User: The target is the F5/8 type C domain-containing protein from Stentor coeruleus.

Target sequence: MYLPKKCLAIGNTCVNNYYYQVKSFDVKPWPPDRGKNITIDMGGVFHQSVTVADIGIGQSINNQSWKYSTVTVNQAFSNGESHTFSTAIPAGSDPGSYYIQYSLKGLSDIFIACWSFEYQLS

Starting nanobody, numbered sequentially along the chain: QVQLQESGGGLVQPGGSLRLSCAASGTTRHLFAMGWYRQAPGKERELVASIIGDGRTKYAESVEGRFTISRDNVKNTLYLQMNSLKPEDTAMYYCRDLLRESWGQGTQVTVSS

In silico complex, binder last:
């Protein structure tokens, strides 16, 4: 089976489904600045009609326990619809290795999409 | 790819306790969203408990108050503490990575007098 392998600017998928095909994933500023915000823009196309209940933001610092926060969306999307999700979060105030999962969750705790990326803060 | 290995099952009397473990290998970052499922003979596999992020948990109604899901990110291990076991808890128990949709091989729990 051949899968498209076009490399997005940063990160990788963290789900094995295809409900939402990520077409772009941008984090600005890049690299992030300690103590400042970053803006995450994830653009893509839905391949099924679904309702996105929440954006989930998971953060692990130095491969430690997770922090998790959500942004309510509660919006239905149609098969074939394009949409860009945009969220600003703090980059972090402590030095270390940061691993972020940016996800879309459905109404029944189904993960519709997940994109992960990493950065260092010194 | 995440590889999951359950352990800790066995035979126990009603009212007893067991602690199941699920060791994850392949990548340490896959323990973000994890669940325990069970399947009794002739029945569908059902969710028992899930844990997402830093501690958001959910439990099946039939086990709430008796079972506790937890995770040790240093050891890359998911746990299920099962107390006050009943014969209807008899099943094969599986751990699952909810993001990757990966399954372990299962560990048998049998509750009988």
């Amino acid at each position: 089976m051949y899968l498209p392998k076009k490399c997005l600017a940063i990160g990788n998928t963290c789900v094995n489904n295809y409900y939402y095909q990520v077409k772009s994933f941008d984090v600005k500023p890049w690299p992030p600045d300690r103590g400042k915000n970053i803006t995450i823009d994830m653009g893509g196309v839905f391949h099924q009609s679904v309702t996105v209940a929440d954006i989930g933001i998971g953060q692990s610092i130095n491969n430690q326990s997770w922090k998790y926060s959500t942004v309510t969306v509660n919006q239905a999307f149609s098969n074939g619809e394009s949409h860009t999700f945009s969220t600003a979060i703090p980059a972090g105030s402590d030095p270390g290795s940061y691993y972020i999962q940016y996800s879309l969750k459905g109404l029944s705790d189904i993960f519709i999409a997940c994109w992960s990326f990493e950065y260092q803060l010194s | 790819q995440v590889q999951l290995q359950e352990s800790g099952g066995g035979l126990v009397q009603p009212g007893g306790s067991l602690r199941l473990s699920c060791a994850a290998s392949g990548t340490t970052r896959h323990l973000f969203a994890m669940g325990w499922y069970r399947q009794a003979p002739g029945k569908e596999r059902e969710l028992v408990a899930s844990i997402i992020g830093d501690g958001r948990t959910k439990y099946a109604e039939s086990v709430e108050g008796r079972f506790t899901i937890s995770r040790d990110n240093v050891k890359n291990t998911l746990y299920l503490q099962m107390n006050s076991l009943k014969p209807e808890d008899t099943a094969m128990y599986y751990c699952r990575d909810l993001l990757r949709e990966s399954w372990g091989q299962g560990t048998q729990v049998t509750v009988s007098s």

Model: All structures and changes in binding discussed here come from computation, not measurement.

User: Binder F32, in CDR1, packs against target G58, W66, Y68, Q101 and F111. Is F32Y likely to hurt the interaction?

Model: Yes, it is predicted to hurt. The mutant has no reliable pose, so its contacts are unknown. The added hydroxyl may be hard to accommodate in this largely aromatic patch. The starting design remains the template.

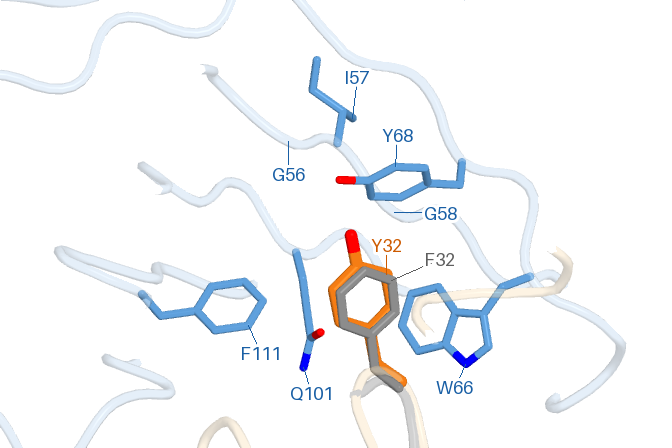
F32Y, with the old side chain gray, the new one orange and target residues blue, including W66, Y68 and F111. Dashes in these pictures mark polar contacts in a single prediction; a bond that most other predictions lack is treated as absent in the text.

User: Binder R29, in CDR1, rests on target Y99 and forms a salt bridge with E118. Rate R29H as positive, negative or null for affinity.

Model: Positive, by prediction. Histidine gives up the salt bridge but keeps Y99 and hydrogen-bonds to target N63, while binder D54 and R56 gain contacts with target Y68. These gains may outweigh the lost charge pair. R29H joins the template.

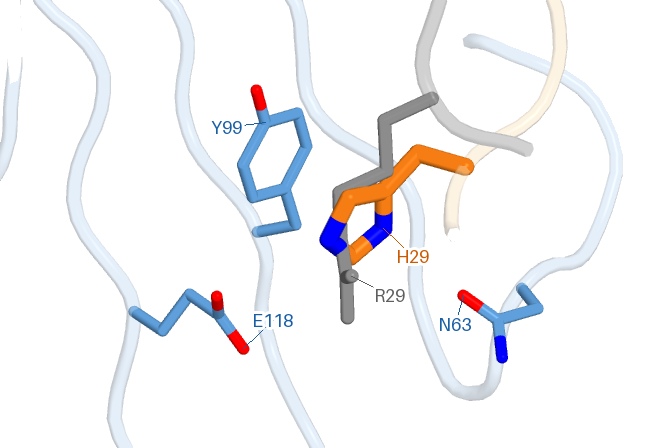
R29H beside target N63, Y99 and E118.

User: In CDR2, binder G53 only grazes target W66 and Y68, and binder K58 now hardly reaches target D109. Is G53Y+K58R worth pursuing?

Model: Yes, it is predicted to bind better. The pose shifts, and Y53 hydrogen-bonds to target D54 while packing against G56, Y68, T70, K105 and F111. R58 forms a salt bridge with D109. Tyrosine plausibly fills empty space and arginine reaches the acid more easily, but this mutant cannot separate their effects. Both enter the template.

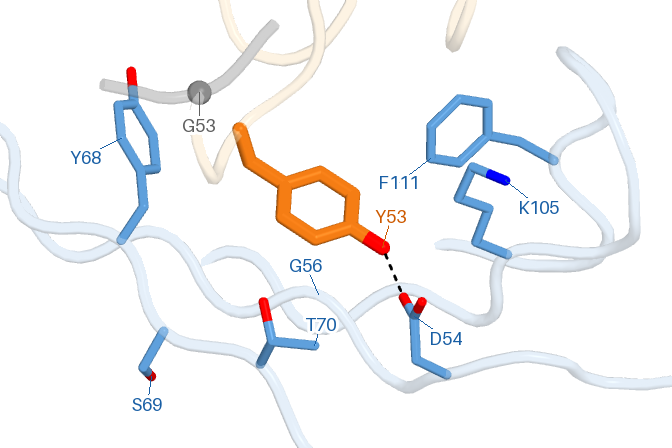
G53Y among target D54, G56, Y68, T70, K105 and F111.

User: The binder's own D54, in CDR2, hydrogen-bonds to target T70. Is binding lower or higher after D54Y?

Model: Much lower, in the prediction, and no dependable pose emerges. A bulky ring may be unable to reproduce the short carboxylate's hydrogen bond. The template keeps its aspartate.

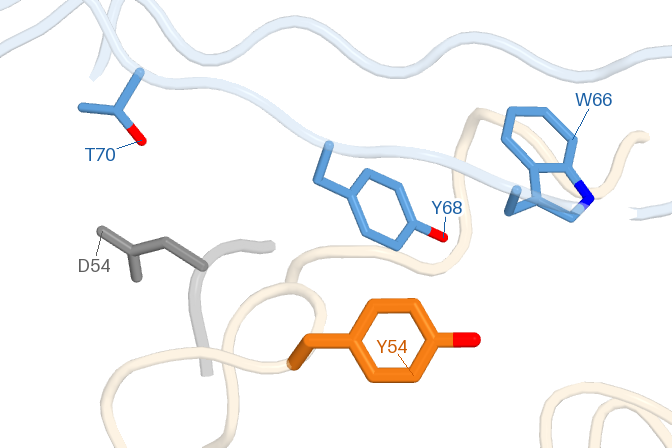
Binder D54Y laid onto the template's pose, near target W66, Y68 and T70.

User: Binder Y53 hydrogen-bonds to target D54 and lies against G56, Y68, T70, K105 and F111. Is Y53F likely to hurt?

Model: Yes, the predicted loss is large, and the binder cannot be placed with confidence. Only the hydroxyl is removed, which suggests that its bond to target D54 matters and ring packing alone is insufficient.

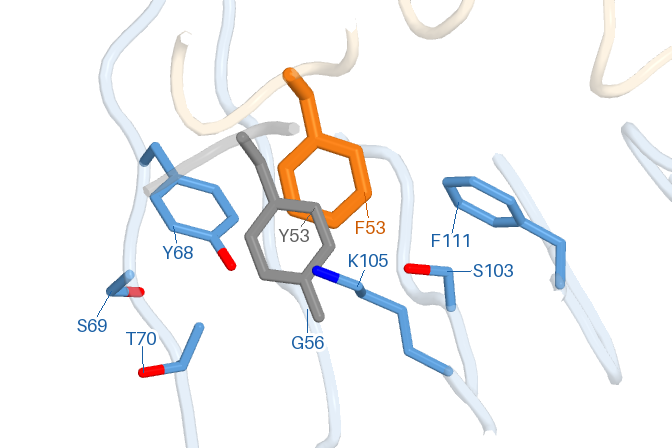
Y53F with target G56, Y68, T70, K105 and F111.

User: Binder L31, in CDR1, brushes target Y68. Binder R56, in CDR2, forms a salt bridge with target D54, close to the like-charged K105. How does L31T+R56W rate for affinity?

Model: Strongly negative, as computed, with no trustworthy pose. Trading a salt bridge for a bulky indole could be costly, as could altering CDR1, but neither substitution can be singled out here.

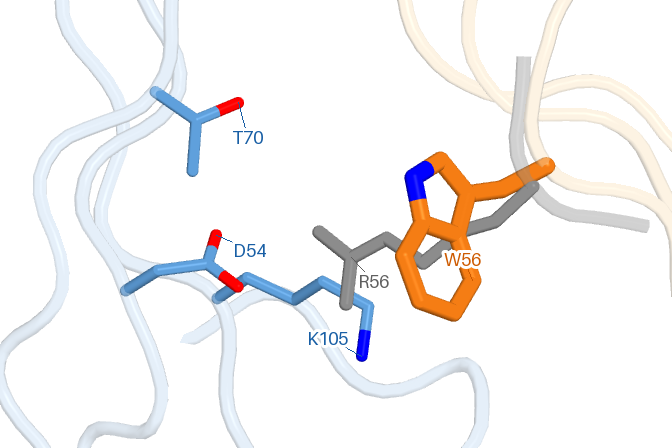
R56W laid onto the template's pose, near target D54, T70 and K105.

User: Binder S50, in CDR2, hydrogen-bonds to target D109. Is S50P worth pursuing?

Model: No, it is expected to bind far worse, and its placement is uncertain. Proline has no hydroxyl to offer D109 and may also distort the strand leading into CDR2.

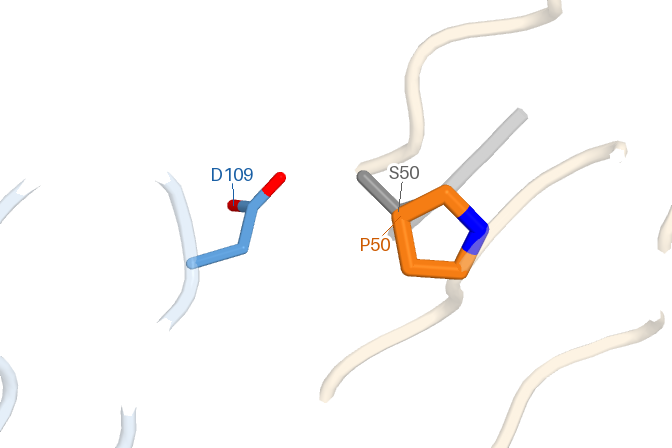
S50P next to target D109.

User: Binder L98, in CDR3, leans on target D109. Is binding lower or higher after L98V?

Model: Predicted binding is far lower. There is no reliable pose to inspect, but valine is shorter and branches nearer the backbone, so it may lose reach or change the loop's shape.

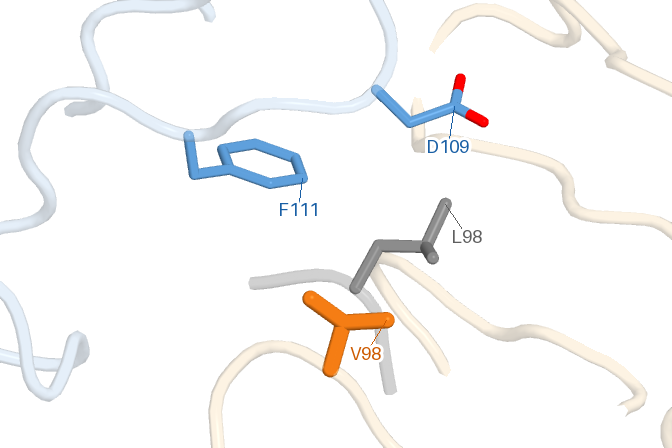
L98V with target D109 and F111.

User: Binder R58 packs against target D109 and forms a salt bridge with it. Would R58A hurt the interaction?

Model: Yes, severely, according to the prediction. Alanine scarcely reaches D109, and CDR1 loses contacts with target Y99, Q101 and G56. The long, positive side chain probably helps hold the whole binder in position. R58 stays.

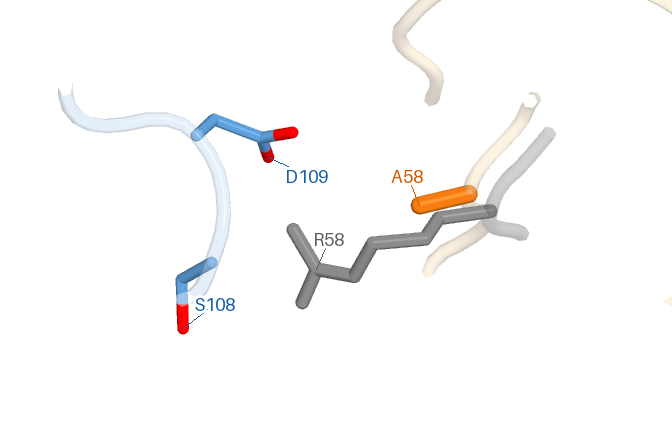
R58A beside target S108 and D109.

User: Binder F32 now contacts target G56, Y68, Q101, S103 and F111, while binder L98 meets target D109. Rate F32L+L98N for affinity.

Model: Strongly negative is the prediction, and no convincing complex emerges. Losing the aromatic ring, making position 98 polar, or both could weaken the packing.

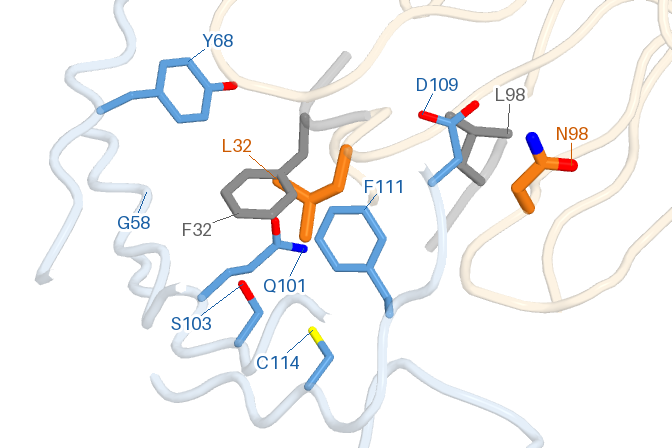
F32L+L98N with target Y68, Q101, S103, D109 and F111.

User: Binder T28, in CDR1, sits against target Y99. Is T28R worth pursuing?

Model: Yes, modelled binding improves. R28 keeps Y99, hydrogen-bonds to target N63 and forms a salt bridge with E118, although binder F32 loses its contact with target Q101. Arginine's reach and charge probably help by engaging the acid that R29 pairs with in the starting design. T28R joins the template.

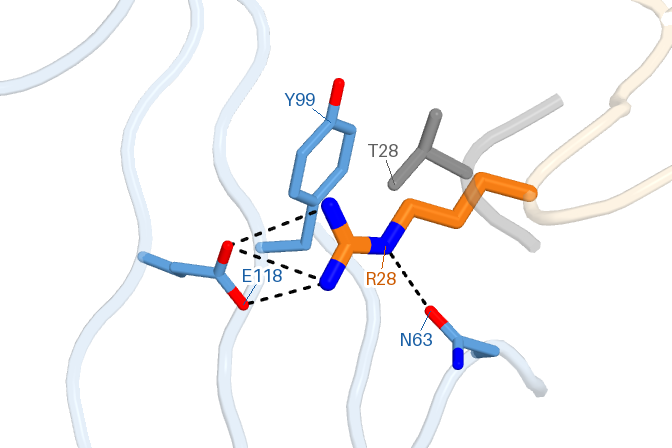
T28R with target N63, Y99 and E118.

User: In this template, binder F32 touches target G56, Y68, S103 and F111. Is binding lower or higher after F32L alone?

Model: Much lower, as modelled. Leucine contacts target W66, Y68 and Q101 but misses G56, S103 and F111, and binder H30 loses its hydrogen bonds to the target. The flat ring seems to fit this surface in a way that also positions its neighbours.

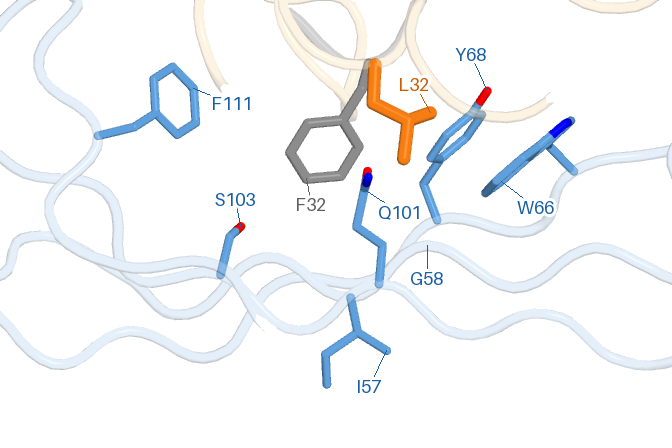
F32L among target W66, Y68, Q101, S103 and F111.

User: Binder A33, in CDR1, rests against target F111. Is A33M likely to hurt?

Model: Yes, a large loss is expected, with no well-defined pose. Methionine may be too long for the space beside F111.

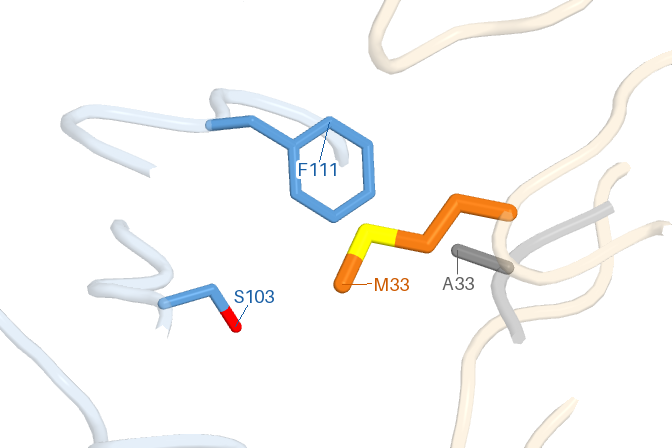
A33M near target S103 and F111.

User: Returning to binder F32, which lies on target G56, Y68, S103 and F111, how does F32I rate?

Model: Strongly negative for predicted affinity. Isoleucine touches only target Y68 and Q101, and binder R28 and H30 lose hydrogen bonds to target N63 and Y68, respectively. As with leucine, hydrophobicity apparently cannot replace the ring's shape.

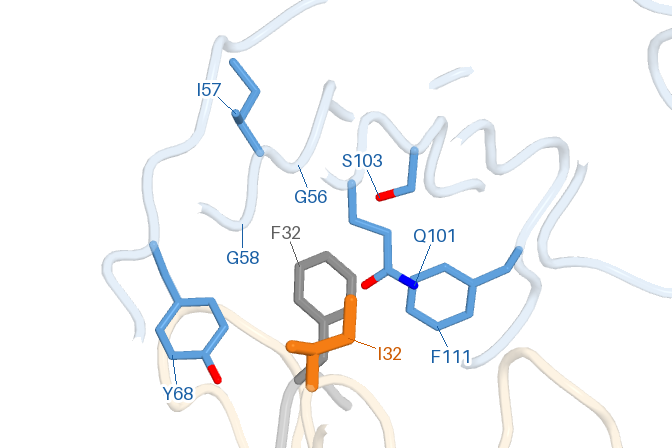
F32I among target G56, Y68, Q101, S103 and F111.

User: Binder A33 presents just a methyl group to target F111. Is A33S worth pursuing?

Model: No, computed binding is far worse. Serine still touches F111, but binder H30 loses its hold on target Y68 and Q101. The local contact does not explain the drop, though burying a hydroxyl may be costly. Together with A33M, this suggests a need for a side chain both small and nonpolar.

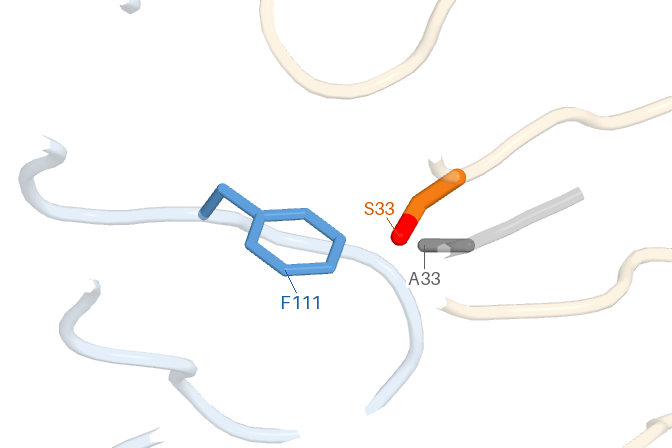
A33S beside target F111.

User: Binder H30, in CDR1, packs against target W66 and Y68 and hydrogen-bonds to Y68 and Q101. Is binding lower or higher after H30W?

Model: Neither; it is predicted to be essentially the same. Tryptophan makes no consistent target contact. Binder F32 gains target G58, while binder R28 and L99 lose target N63 and Q101, respectively. The contacts do not explain why this is tolerated. The template keeps H30.

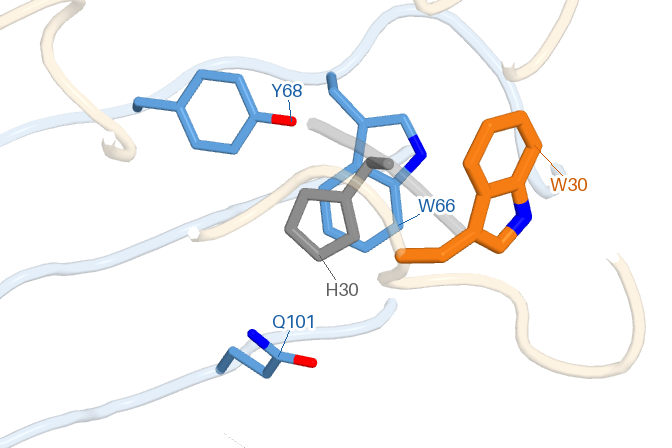
H30W with target W66, Y68 and Q101.

User: Binder H30 engages target W66, Y68 and Q101, and binder S50 hydrogen-bonds to target D109. Is H30F+S50M likely to hurt?

Model: Yes, predicted binding falls sharply. F30 lies against target S60, W66 and Y99, and M50 touches D109 without a hydrogen bond. Binder F32, Y53 and L98 lose target F111, T70 and D109, respectively. Since position 30 tolerates tryptophan, crowding by methionine is plausible, but neither substitution is isolated.

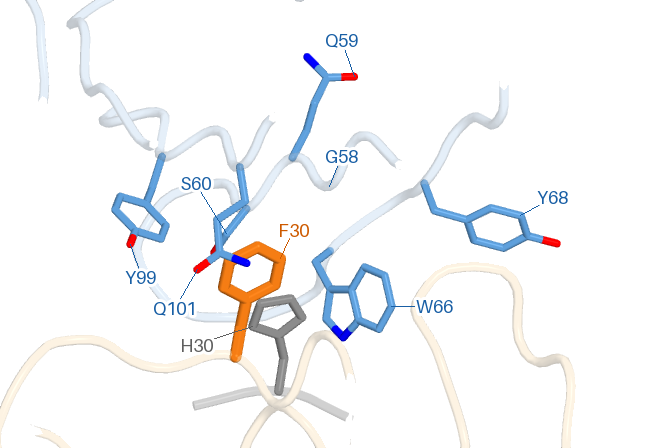
H30F among target S60, W66, Y68, Y99 and Q101.

User: Binder L31 makes only glancing contact with target Y68. Rate L31T alone for affinity.

Model: Strongly negative, by prediction. Threonine has no lasting target contact, and binder R28 and H30 lose hydrogen bonds to target N63 and Q101 as binder F32 repacks. Leucine may support the shape of CDR1. L31T could therefore account for the loss with L31T+R56W, leaving the effect of R56W unknown.

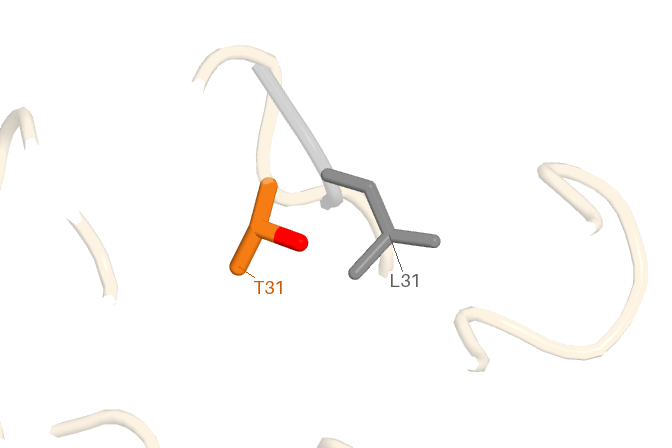
L31T with the old binder laid onto the new pose, and no target residue close enough to draw.

User: Binder Y53 hydrogen-bonds to target D54 and packs against it, G56, Y68, T70, K105 and F111. Is Y53A worth pursuing?

Model: No, it is predicted to bind far worse and has no credible pose. Alanine removes both ring and hydroxyl, probably leaving a gap and depriving target D54 of a hydrogen bond.

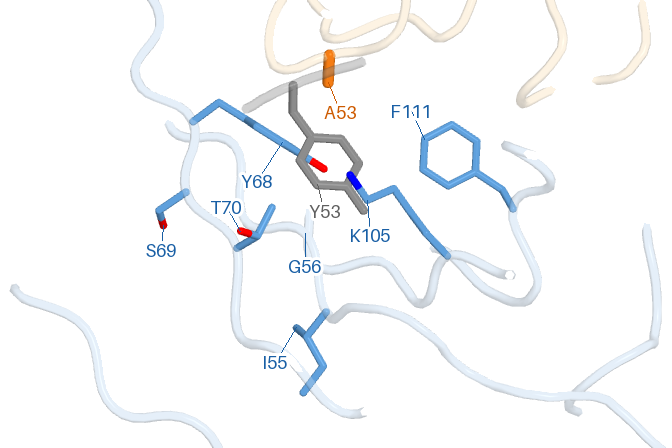
Y53A with target G56, Y68, T70, K105 and F111.

User: Which design is best overall, and what does this target want from a binder?

Model: The best carries T28R+R29H+G53Y+K58R. It is predicted to bind far better than the starting design, with moderate confidence in the modelled interface.

Final sequence: QVQLQESGGGLVQPGGSLRLSCAASGTRHHLFAMGWYRQAPGKERELVASIIYDGRTRYAESVEGRFTISRDNVKNTLYLQMNSLKPEDTAMYYCRDLLRESWGQGTQVTVSS

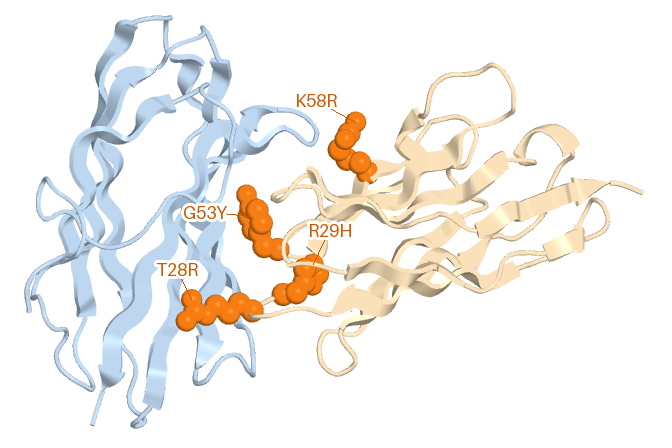
The whole final complex, with the target pale blue, the binder pale orange and the side chains changed by T28R+R29H+G53Y+K58R as orange spheres.

The predictions favor two distinct aromatic residues against target Y68 and F111. Binder position 32 prefers phenylalanine over tyrosine, leucine or isoleucine, whereas position 53 prefers tyrosine, whose hydroxyl reaches target D54. Beside them, a small, nonpolar alanine at 33 suits target F111, which binder L98 and L99 also cover.

Around this core, they favor polar partners for the target's acids: binder R28 for target E118, and binder R58 and S50 for target D109. Histidine is preferred to arginine at binder position 29, and aspartate to tyrosine at 54, where it bonds to target T70. Binder position 30 accepts tryptophan without gain.

The predictions argue against making binder A33 larger or polar, putting proline at 50, shortening L98 or R58, and replacing L31 with threonine, even though that leucine hardly meets the target.